Mutating a minibinder against a Haloferacales Nudix hydrolase domain

The target is a Nudix hydrolase domain-containing protein from Haloferacales.

Target sequence: MSRPPTLTFAAGGLLHRDDGRLCLVHRPRYGDWSLPKGKLEPGETLVETAVREVREETRCAVDCGGFAGRYEYRVPDDAGTRSGPKGVFLWHMRVADERPFEPDGEVDARRWVTPAEALDRLTYETERALVRRAFELND

Starting minibinder: MEEYEVEVVKGKKVTVLDGFLSFEVVDIDEKTKDVDVVITLDGHEFKLRLLGEEDSFQVRDNKDNEPVVFRLRR

A model of the two together, with the target as the first chain:
């Protein structure tokens, strides 16, 4: 009997700076550029998770706006454990206070890009598609 | 660990964790036995396809840091 697939969920944000640019973060563990997001903690709603993770990963205080969208994907498991589907939920957020960025082991860079530039920079098609839908971009 | 048995029939819905999480069967492919489901978490929908050979799945909801297991009865 293989292990059952496990659904996990994450929440985060499309963090807007006043100049219209979005915050992307670089994760050294995966060598990727992605939207700031993370897993729920005990006792959190999805919005609470989204706000906490964006604050932690971008070093910004934020004002949370409306729901921006969701995406789903399945991650292959190279360790022999059955891969699980992932659900990600994102909110529009605005920078309330941008603090100096300090790299750590989870996130080592922060970049501000236009939504169009995000389509070139984001590593994963699922996140590019979400940005495309959220900003109604025509490629 | 919470386990729930779910009959795999179109329209079947199970709601757990006081409404925080629900699972609904929306379609079944009669050839492959794959099942299209909608998971609702904290009021947000997540669409998923379960493969025909899968007889269970679990959700790590993180609210209590314990998984919820759904066993599929076909």
């Amino acid at each position: 009997m293989s292990r059952p697939p496990t659904l996990t969920f994450a929440a985060g944000g499309l963090l807007h700076r006043d100049d219209g640019r979005l915050c992307l973060v670089h994760r050294p563990r995966y060598g990727d550029w992605s939207l700031p997001k993370g897993k729920l903690e005990p006792g959190e709603t999805l919005v609470e998770t989204a706000v906490r993770e964006v604050r932690e990963e971008t070093r910004c205080a934020v004002d949370c706006g409306g729901f921006a969208g969701r995406y789903e994907y399945r991650v292959p498991d190279d360790a022999g454990t059955r891969s699980g589907p992932k659900g990600v939920f994102l909110w529009h957020m605005r920078v309330a206070d941008e603090r100096p960025f300090e790299p750590d082991g989870e996130v080592d860079a922060r970049r501000w890009v236009t939504p169009a530039e995000a389509l070139d920079r984001l590593t994963y098609e699922t996140e590019r598609a979400l940005v495309r839908r959220a900003f109604e971009l025509n490629d | 660990m919470e386990e729930y048995e779910v009959e795999v029939v179109k329209g079947k819905k199970v709601t757990v964790l006081d409404g925080f999480l629900s699972f609904e069967v929306v379609d079944i492919d009669e050839k492959t036995k794959d099942v299209d489901v909608v998971i609702t978490l904290d009021g947000h929908e997540f669409k998923l396809r379960l493969l025909g050979e899968e007889d269970s799945f679990q959700v790590r909801d993180n609210k209590d840091n314990e998984p919820v297991v759904f066993r599929l009865r076909r």

All the structures and outcomes here are computed predictions, and none has been measured.

Trial 1. What does Asp42→Lys + Phe46→Glu + Phe57→Val do to the starting binder? Result: a large predicted loss, with no reliable placement on the target. The binder's Asp42 originally hydrogen-bonds to the backbone of target Leu46, its Phe46 lies against target Leu7, Phe9, Glu72 and Gly87, and its Phe57 meets target Pro5. Putting glutamate on a partly oily patch beside another acid is a plausible cause, though any of the mutations could contribute.

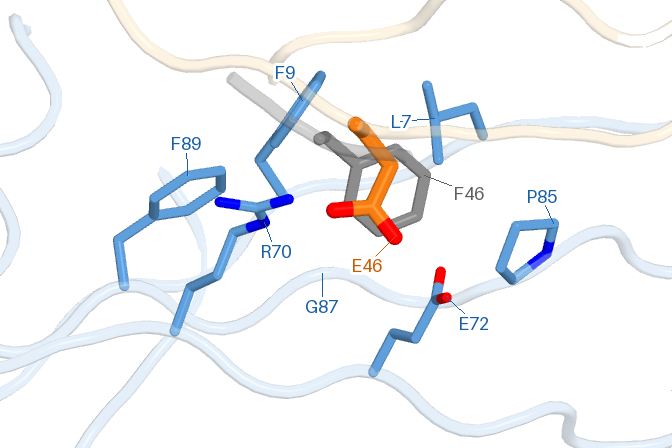
Phe46→Glu near target Leu7, Phe9 and Glu72, with the old side chain gray, the new one orange and target residues blue. Throughout, dashed lines are the polar contacts of just the one model drawn; only those that persist from model to model count as bonds in the text.

Trial 2. How does the binder respond to Ile39→Tyr + Phe46→His? Result: it ranks far lower, and its position becomes uncertain. Both original side chains rest on target Leu7. Tyrosine may be too bulky for the place isoleucine fills, and histidine too polar to stand in for phenylalanine. The starting design remains the running best.

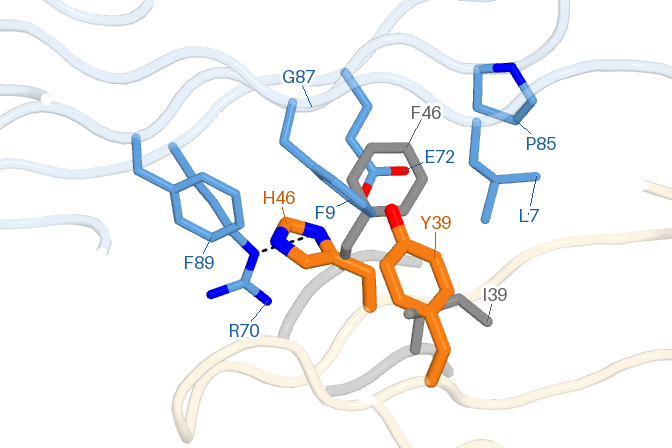
Phe46→His and Ile39→Tyr, with target Leu7, Phe9, Glu72 and Phe89.

Trial 3. What about His44→Tyr + Arg60→Met? Result: the pair is predicted to strengthen binding and becomes the running best. Tyr44 meets the same target residues as histidine, Leu46, Phe67, Phe89 and Trp91, and its larger ring may cover this hydrophobic cluster better. Met60 loses the backbone hydrogen bond Arg60 made with target Leu7, while binder Arg49 gains one to target Arg74. The credit cannot be assigned to either mutation alone.

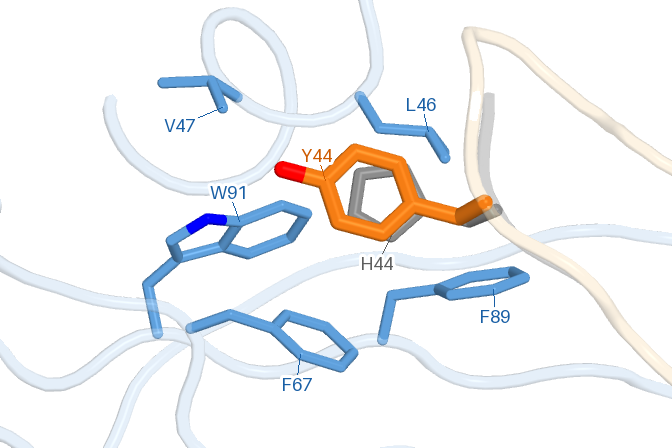
His44→Tyr beside target Leu46, Phe67, Phe89 and Trp91.

Trial 4. What follows from Phe46→Tyr + Gln58→Leu? Result: predicted binding weakens sharply, leaving no trustworthy model of the complex. In the running best, Phe46 contacts target Phe9, Glu72, Gly87 and Phe89, where an added hydroxyl may be hard to accommodate. Gln58 hydrogen-bonds to target Thr6 and pairs its backbone with target Pro5 and Leu7. Leucine could keep that pairing but offers no polar side chain.

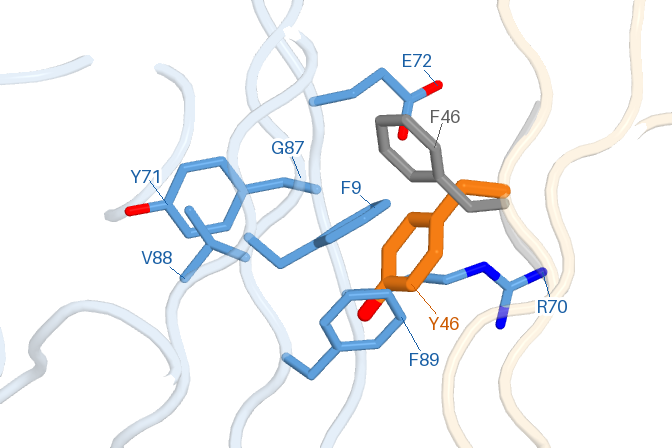
Phe46→Tyr, laid onto the earlier design's pose, with target Phe9, Glu72, Gly87 and Phe89.

Trial 5. Where does Leu41→Gln + Tyr44→Asp + Glu45→Asp leave the design? Result: it ranks far lower and has no convincing docked arrangement. The binder's Leu41 normally covers target Phe9 and Leu46, next to Tyr44 in the aromatic cluster, so polar replacements probably strip away much of the hydrophobic contact. Glu45 binds target Arg70 through a backbone hydrogen bond, which makes its shortening a less obvious suspect.

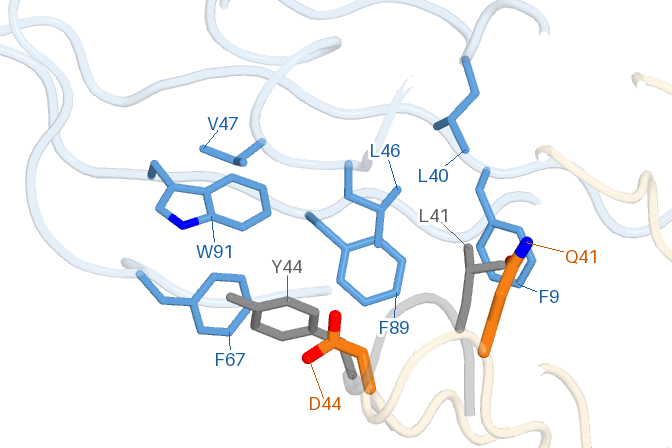
Tyr44→Asp and Leu41→Gln, with target Phe9, Leu46, Phe67, Phe89 and Trp91.

Trial 6. What does Phe57→Leu do by itself? Result: a predicted gain, which is carried forward. The binder's phenylalanine only grazes target Pro4 and Pro5, whereas leucine settles against Pro5 and Leu7, suggesting that its shape fits better here. Backbone hydrogen bonds also form from binder Met60 to target Leu7 and from binder Lys63 to target Gly43. In exchange, binder Phe20 leaves target Leu40, and binder Gln58 loses its bond to target Thr6.

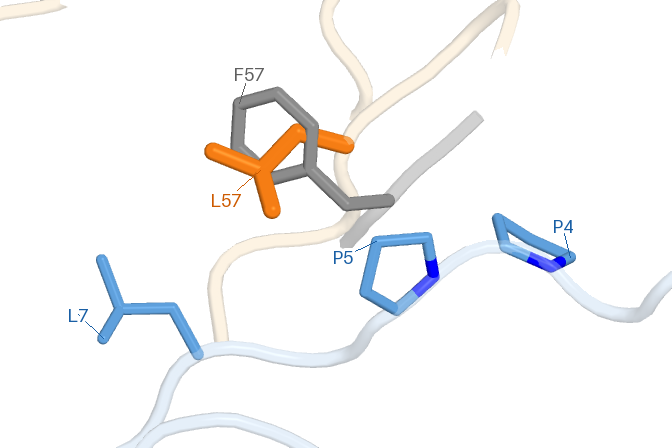
Phe57→Leu next to target Pro4, Pro5 and Leu7.

Trial 7. How does Phe46→Val + Glu54→Pro + Asn62→Asp fare? Result: the combination is predicted to weaken binding greatly. Val46 touches target Phe9, Glu72 and Phe89 but gives up Leu7 and the stretch from Pro85 to Gly87. Pro54 loses glutamate's contact with target Pro5, and Asp62 merely brushes target Pro42. Valine is probably too short for its site, and proline may also distort the binder's loop.

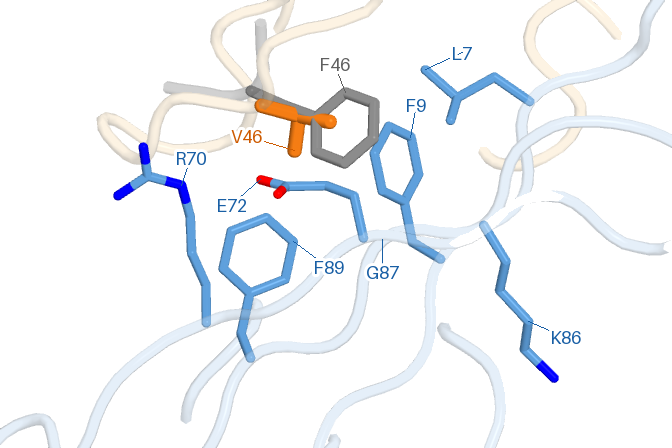
Phe46→Val among target Leu7, Phe9, Glu72, Gly87 and Phe89.

Trial 8. What is the effect of Ile39→Gln + Phe46→Ile? Result: another large predicted loss, with the binding mode left unresolved. Glutamine puts a polar amide where binder Ile39 meets target Leu7. Isoleucine keeps position 46 hydrophobic but, like valine, branches close to the backbone and may not reach the surface phenylalanine covers. The two effects cannot be separated.

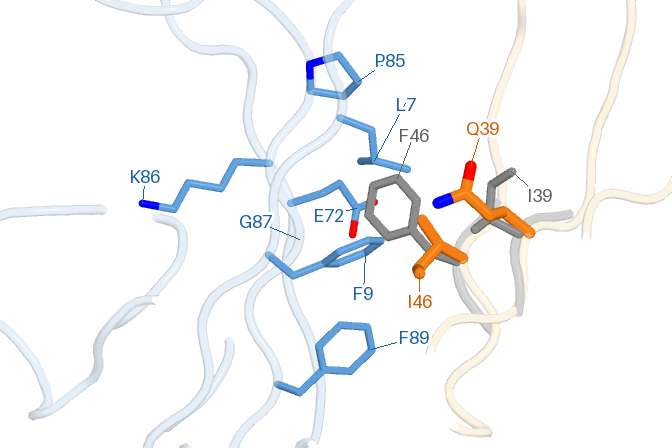
Phe46→Ile and Ile39→Gln, laid onto the earlier design's pose, with target Leu7, Phe9 and Gly87.

Trial 9. What happens with Leu41→Ser + Lys63→Gln? Result: the variant ranks lower than the running best. Ser41 still touches target Phe9 but no longer reaches target Leu46, and neighboring Asp42 loses its hold on target Thr45 and Leu46, hydrogen bond included. Gln63 bonds to the backbone of target Glu44, replacing Lys63's bond to Gly43. The binder's leucine may therefore help seat the adjoining loop.

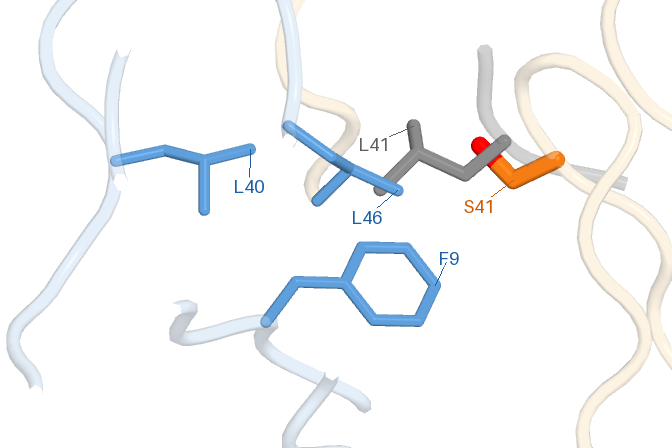
Leu41→Ser with target Phe9, Leu40 and Leu46.

Trial 10. How does Glu53→Asp + Glu54→Ile compare? Result: it ranks higher and takes over as the running best. Ile54 rests on target Pro5, as glutamate did, and Asp53 comes just within reach of target Ser2. Elsewhere, binder Phe20 gains contact with target Leu40 and Thr45, while binder Met60 loses target Arg82. These modest shifts do not clearly explain the gain.

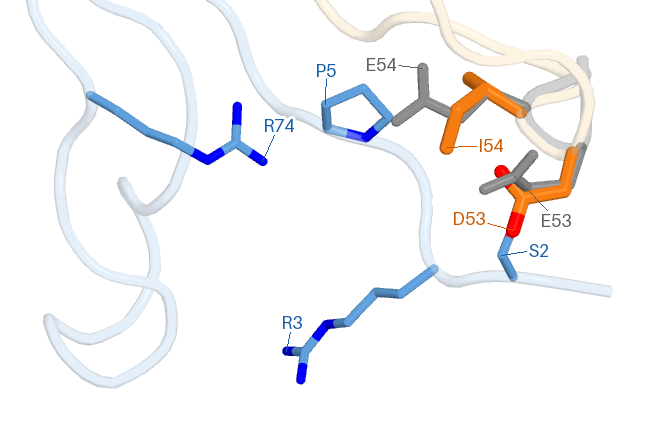
Glu54→Ile and Glu53→Asp near target Ser2, Arg3, Pro5 and Arg74.

Trial 11. What comes of Phe46→Leu + Ile54→Glu? Result: predicted binding strengthens, and both mutations are kept. The binder's new Leu46 retains target Leu7, Glu72 and Gly87, trading Phe9 and Lys86 for Phe89. The restored Glu54 stays on target Pro5 and adds a salt bridge to Arg74. Binder Val59 now covers target Phe9, and binder Arg49 regains its backbone bond to Arg74, although Phe20 loses its contacts. Leucine, branching farther out than valine or isoleucine, may suit this site better.

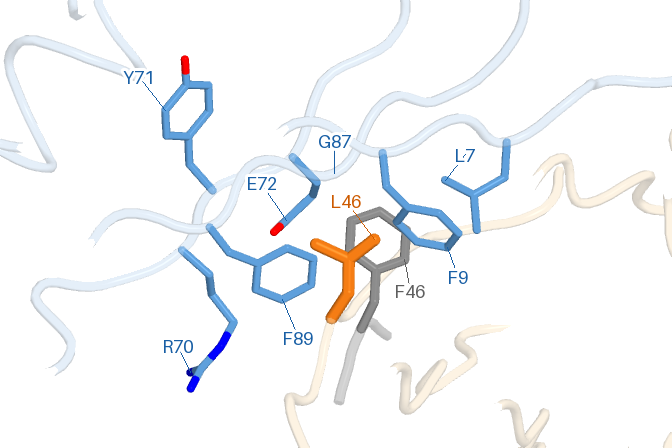
Phe46→Leu among target Leu7, Phe9, Glu72, Gly87 and Phe89.

Trial 12. Does Glu54→Asp make a difference? Result: predicted binding is essentially unchanged, so glutamate stays. The shorter aspartate keeps the contact with target Pro5 but not the salt bridge to target Arg74. That bridge thus seems to add little, which hints that leucine at position 46 mattered more in the previous trial.

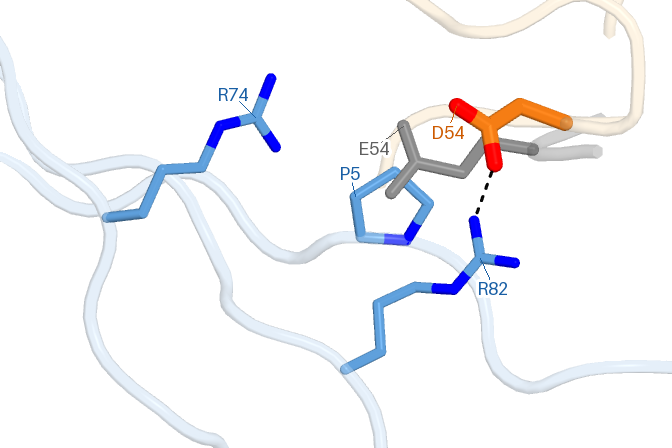
Glu54→Asp with target Pro5, Arg74 and Arg82.

Trial 13. What does Leu46→Phe + Arg49→His bring? Result: a predicted loss. Back at binder position 46, phenylalanine recovers target Phe9 but lets go of Phe89, while His49 preserves the backbone hydrogen bond to target Arg74. This fits a preference for leucine at 46, though removing the binder's arginine could also have a cost.

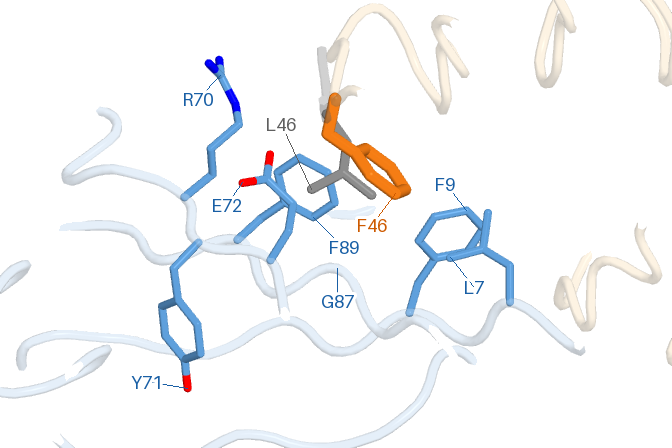
Leu46→Phe beside target Leu7, Phe9, Glu72 and Phe89.

Trial 14. How about Ile39→Ala + Leu50→Asn + Leu51→His? Result: the design ranks lower. Alanine scarcely reaches target Leu7, which isoleucine covers well. Asn50 remains at the fringe near target Pro5, and His51 makes fuller contact with target Arg74 than leucine did. Lost hydrophobic packing at 39 is a likely contributor, and the two polar substitutions might also unsettle the binder's own strand.

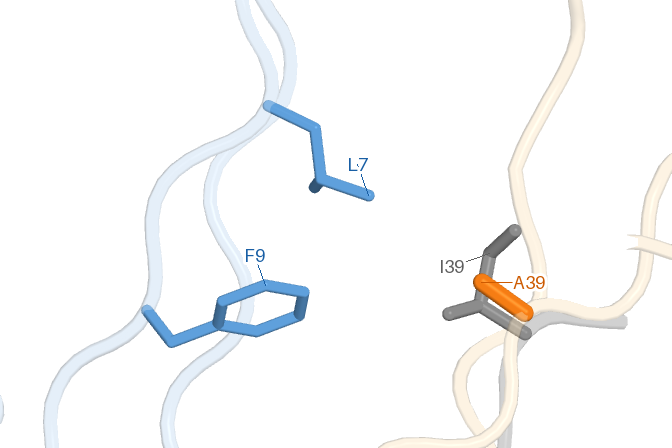
Ile39→Ala near target Leu7 and Phe9.

Trial 15. What does Tyr44→Phe change? Result: the ranking holds about level, and tyrosine is retained. Phenylalanine sits against the same target residues, Leu46, Phe67, Phe89 and Trp91. Since only the hydroxyl is removed, the aromatic ring appears to do the useful work at this binder position.

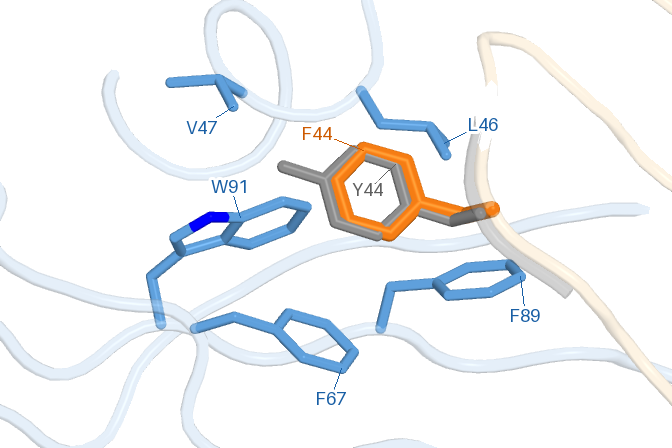
Tyr44→Phe against target Leu46, Phe67, Phe89 and Trp91.

Trial 16. And Tyr44→Asn + Glu45→Lys? Result: these mutations are predicted to weaken binding. Asn44 keeps target Leu46 and Phe89 but falls short of Phe67 and Trp91, and binder Asp42 again comes away from target Thr45 and Leu46. Lys45 maintains the backbone bond to target Arg70. The missing ring is the likelier cause, although a positive charge near that arginine may not help.

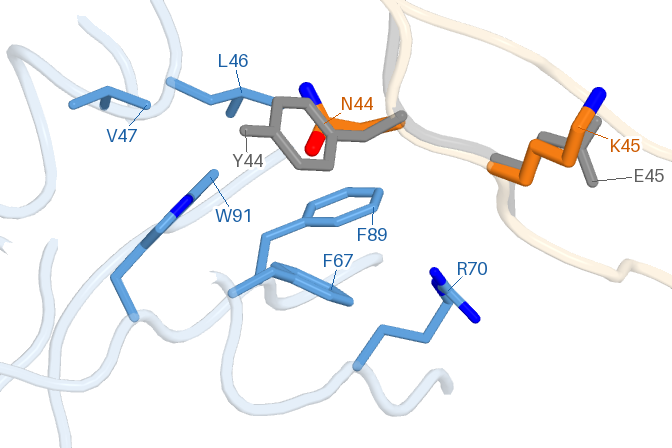
Tyr44→Asn and Glu45→Lys, with target Leu46, Phe67, Arg70, Phe89 and Trp91.

Trial 17. How does the binder fare with Ser56→Ala + Asp61→Ala + Asp64→Ile? Result: a predicted gain, making this the running best. Ala56 lies against target Pro4, which serine only skims, and a methyl group is a natural partner for a proline ring. Ala61 stays marginal to target Phe9 and Leu40, and Ile64, like the aspartate before it, has no lasting target contact. Removing two negative charges may also help, but no mutation is tested alone.

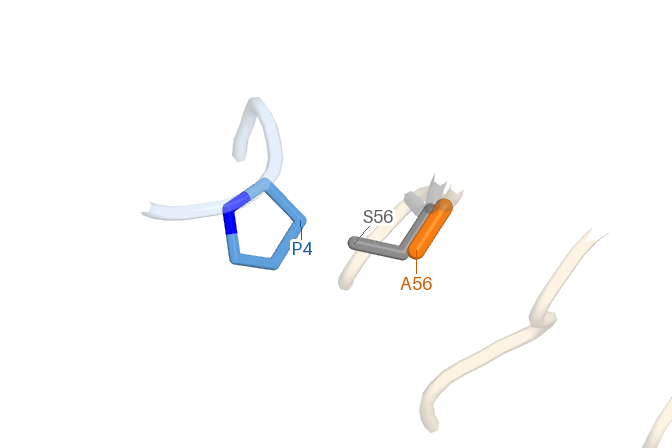
Ser56→Ala beside target Pro4.

Trial 18. What does Lys47→Glu do? Result: no appreciable predicted change, so lysine stays. Either side chain makes only glancing contact with target Glu72, which suggests that this binder position is too peripheral for its charge to matter much.

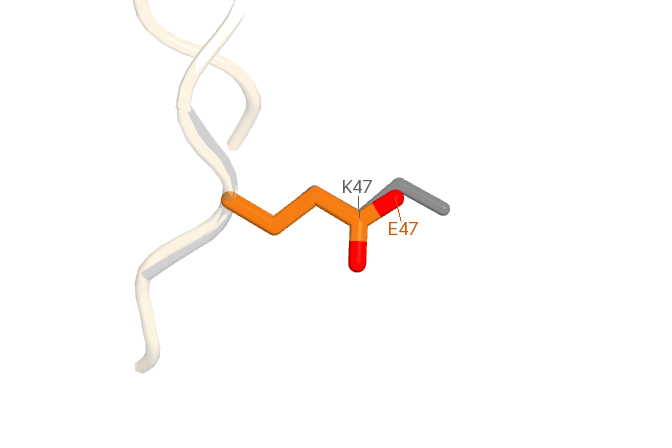
Lys47→Glu, with no target residue close enough to be drawn.

The best design overall comes from trial 17. It ranks far higher than the start, has a confidently predicted interface, and carries His44→Tyr + Phe46→Leu + Glu53→Asp + Ser56→Ala + Phe57→Leu + Arg60→Met + Asp61→Ala + Asp64→Ile.

Final minibinder: MEEYEVEVVKGKKVTVLDGFLSFEVVDIDEKTKDVDVVITLDGYELKLRLLGDEDALQVMANKINEPVVFRLRR

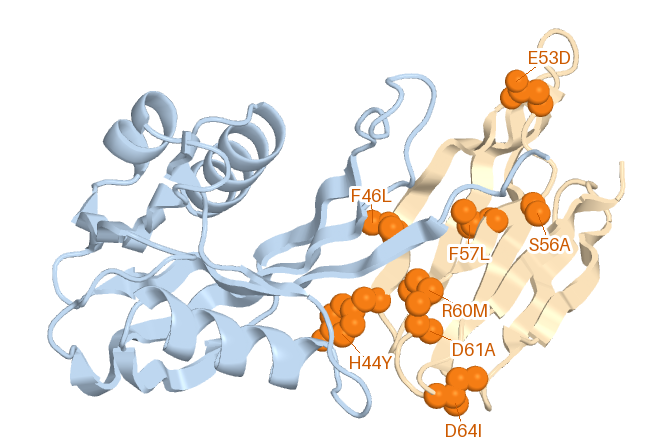
The final complex, with the target pale blue, the binder pale orange and side chains that differ from the start as orange spheres.

For this target, the predictions favor hydrophobic side chains framed by backbone hydrogen bonds. The binder's position 44 wants an aromatic ring, tyrosine or phenylalanine, against target Leu46, Phe67, Phe89 and Trp91. Its position 46 does best with leucine, between target Leu7, Glu72, Gly87 and Phe89. Binder Ile39, Leu41, Leu57 and Val59 cover the oily surface formed by target Pro5, Leu7, Phe9 and Leu46, and Ala56 meets target Pro4.

Around this core, the predicted complex has backbone bonds from binder Gln58 and Met60 to the target's Pro5 to Leu7 segment, and from binder Glu45 and Arg49 to target Arg70 and Arg74. Binder Asp42 holds the backbone of target Leu46. The charge at 47 and the salt bridge from 54 appear to matter little.

The predictions argue against small or polar residues at binder positions 39, 41 and 44, tyrosine at 39, and glutamate, histidine, tyrosine, valine or isoleucine at 46. Each was tested alongside other mutations, so these warnings rest on recurring patterns more than on any single trial.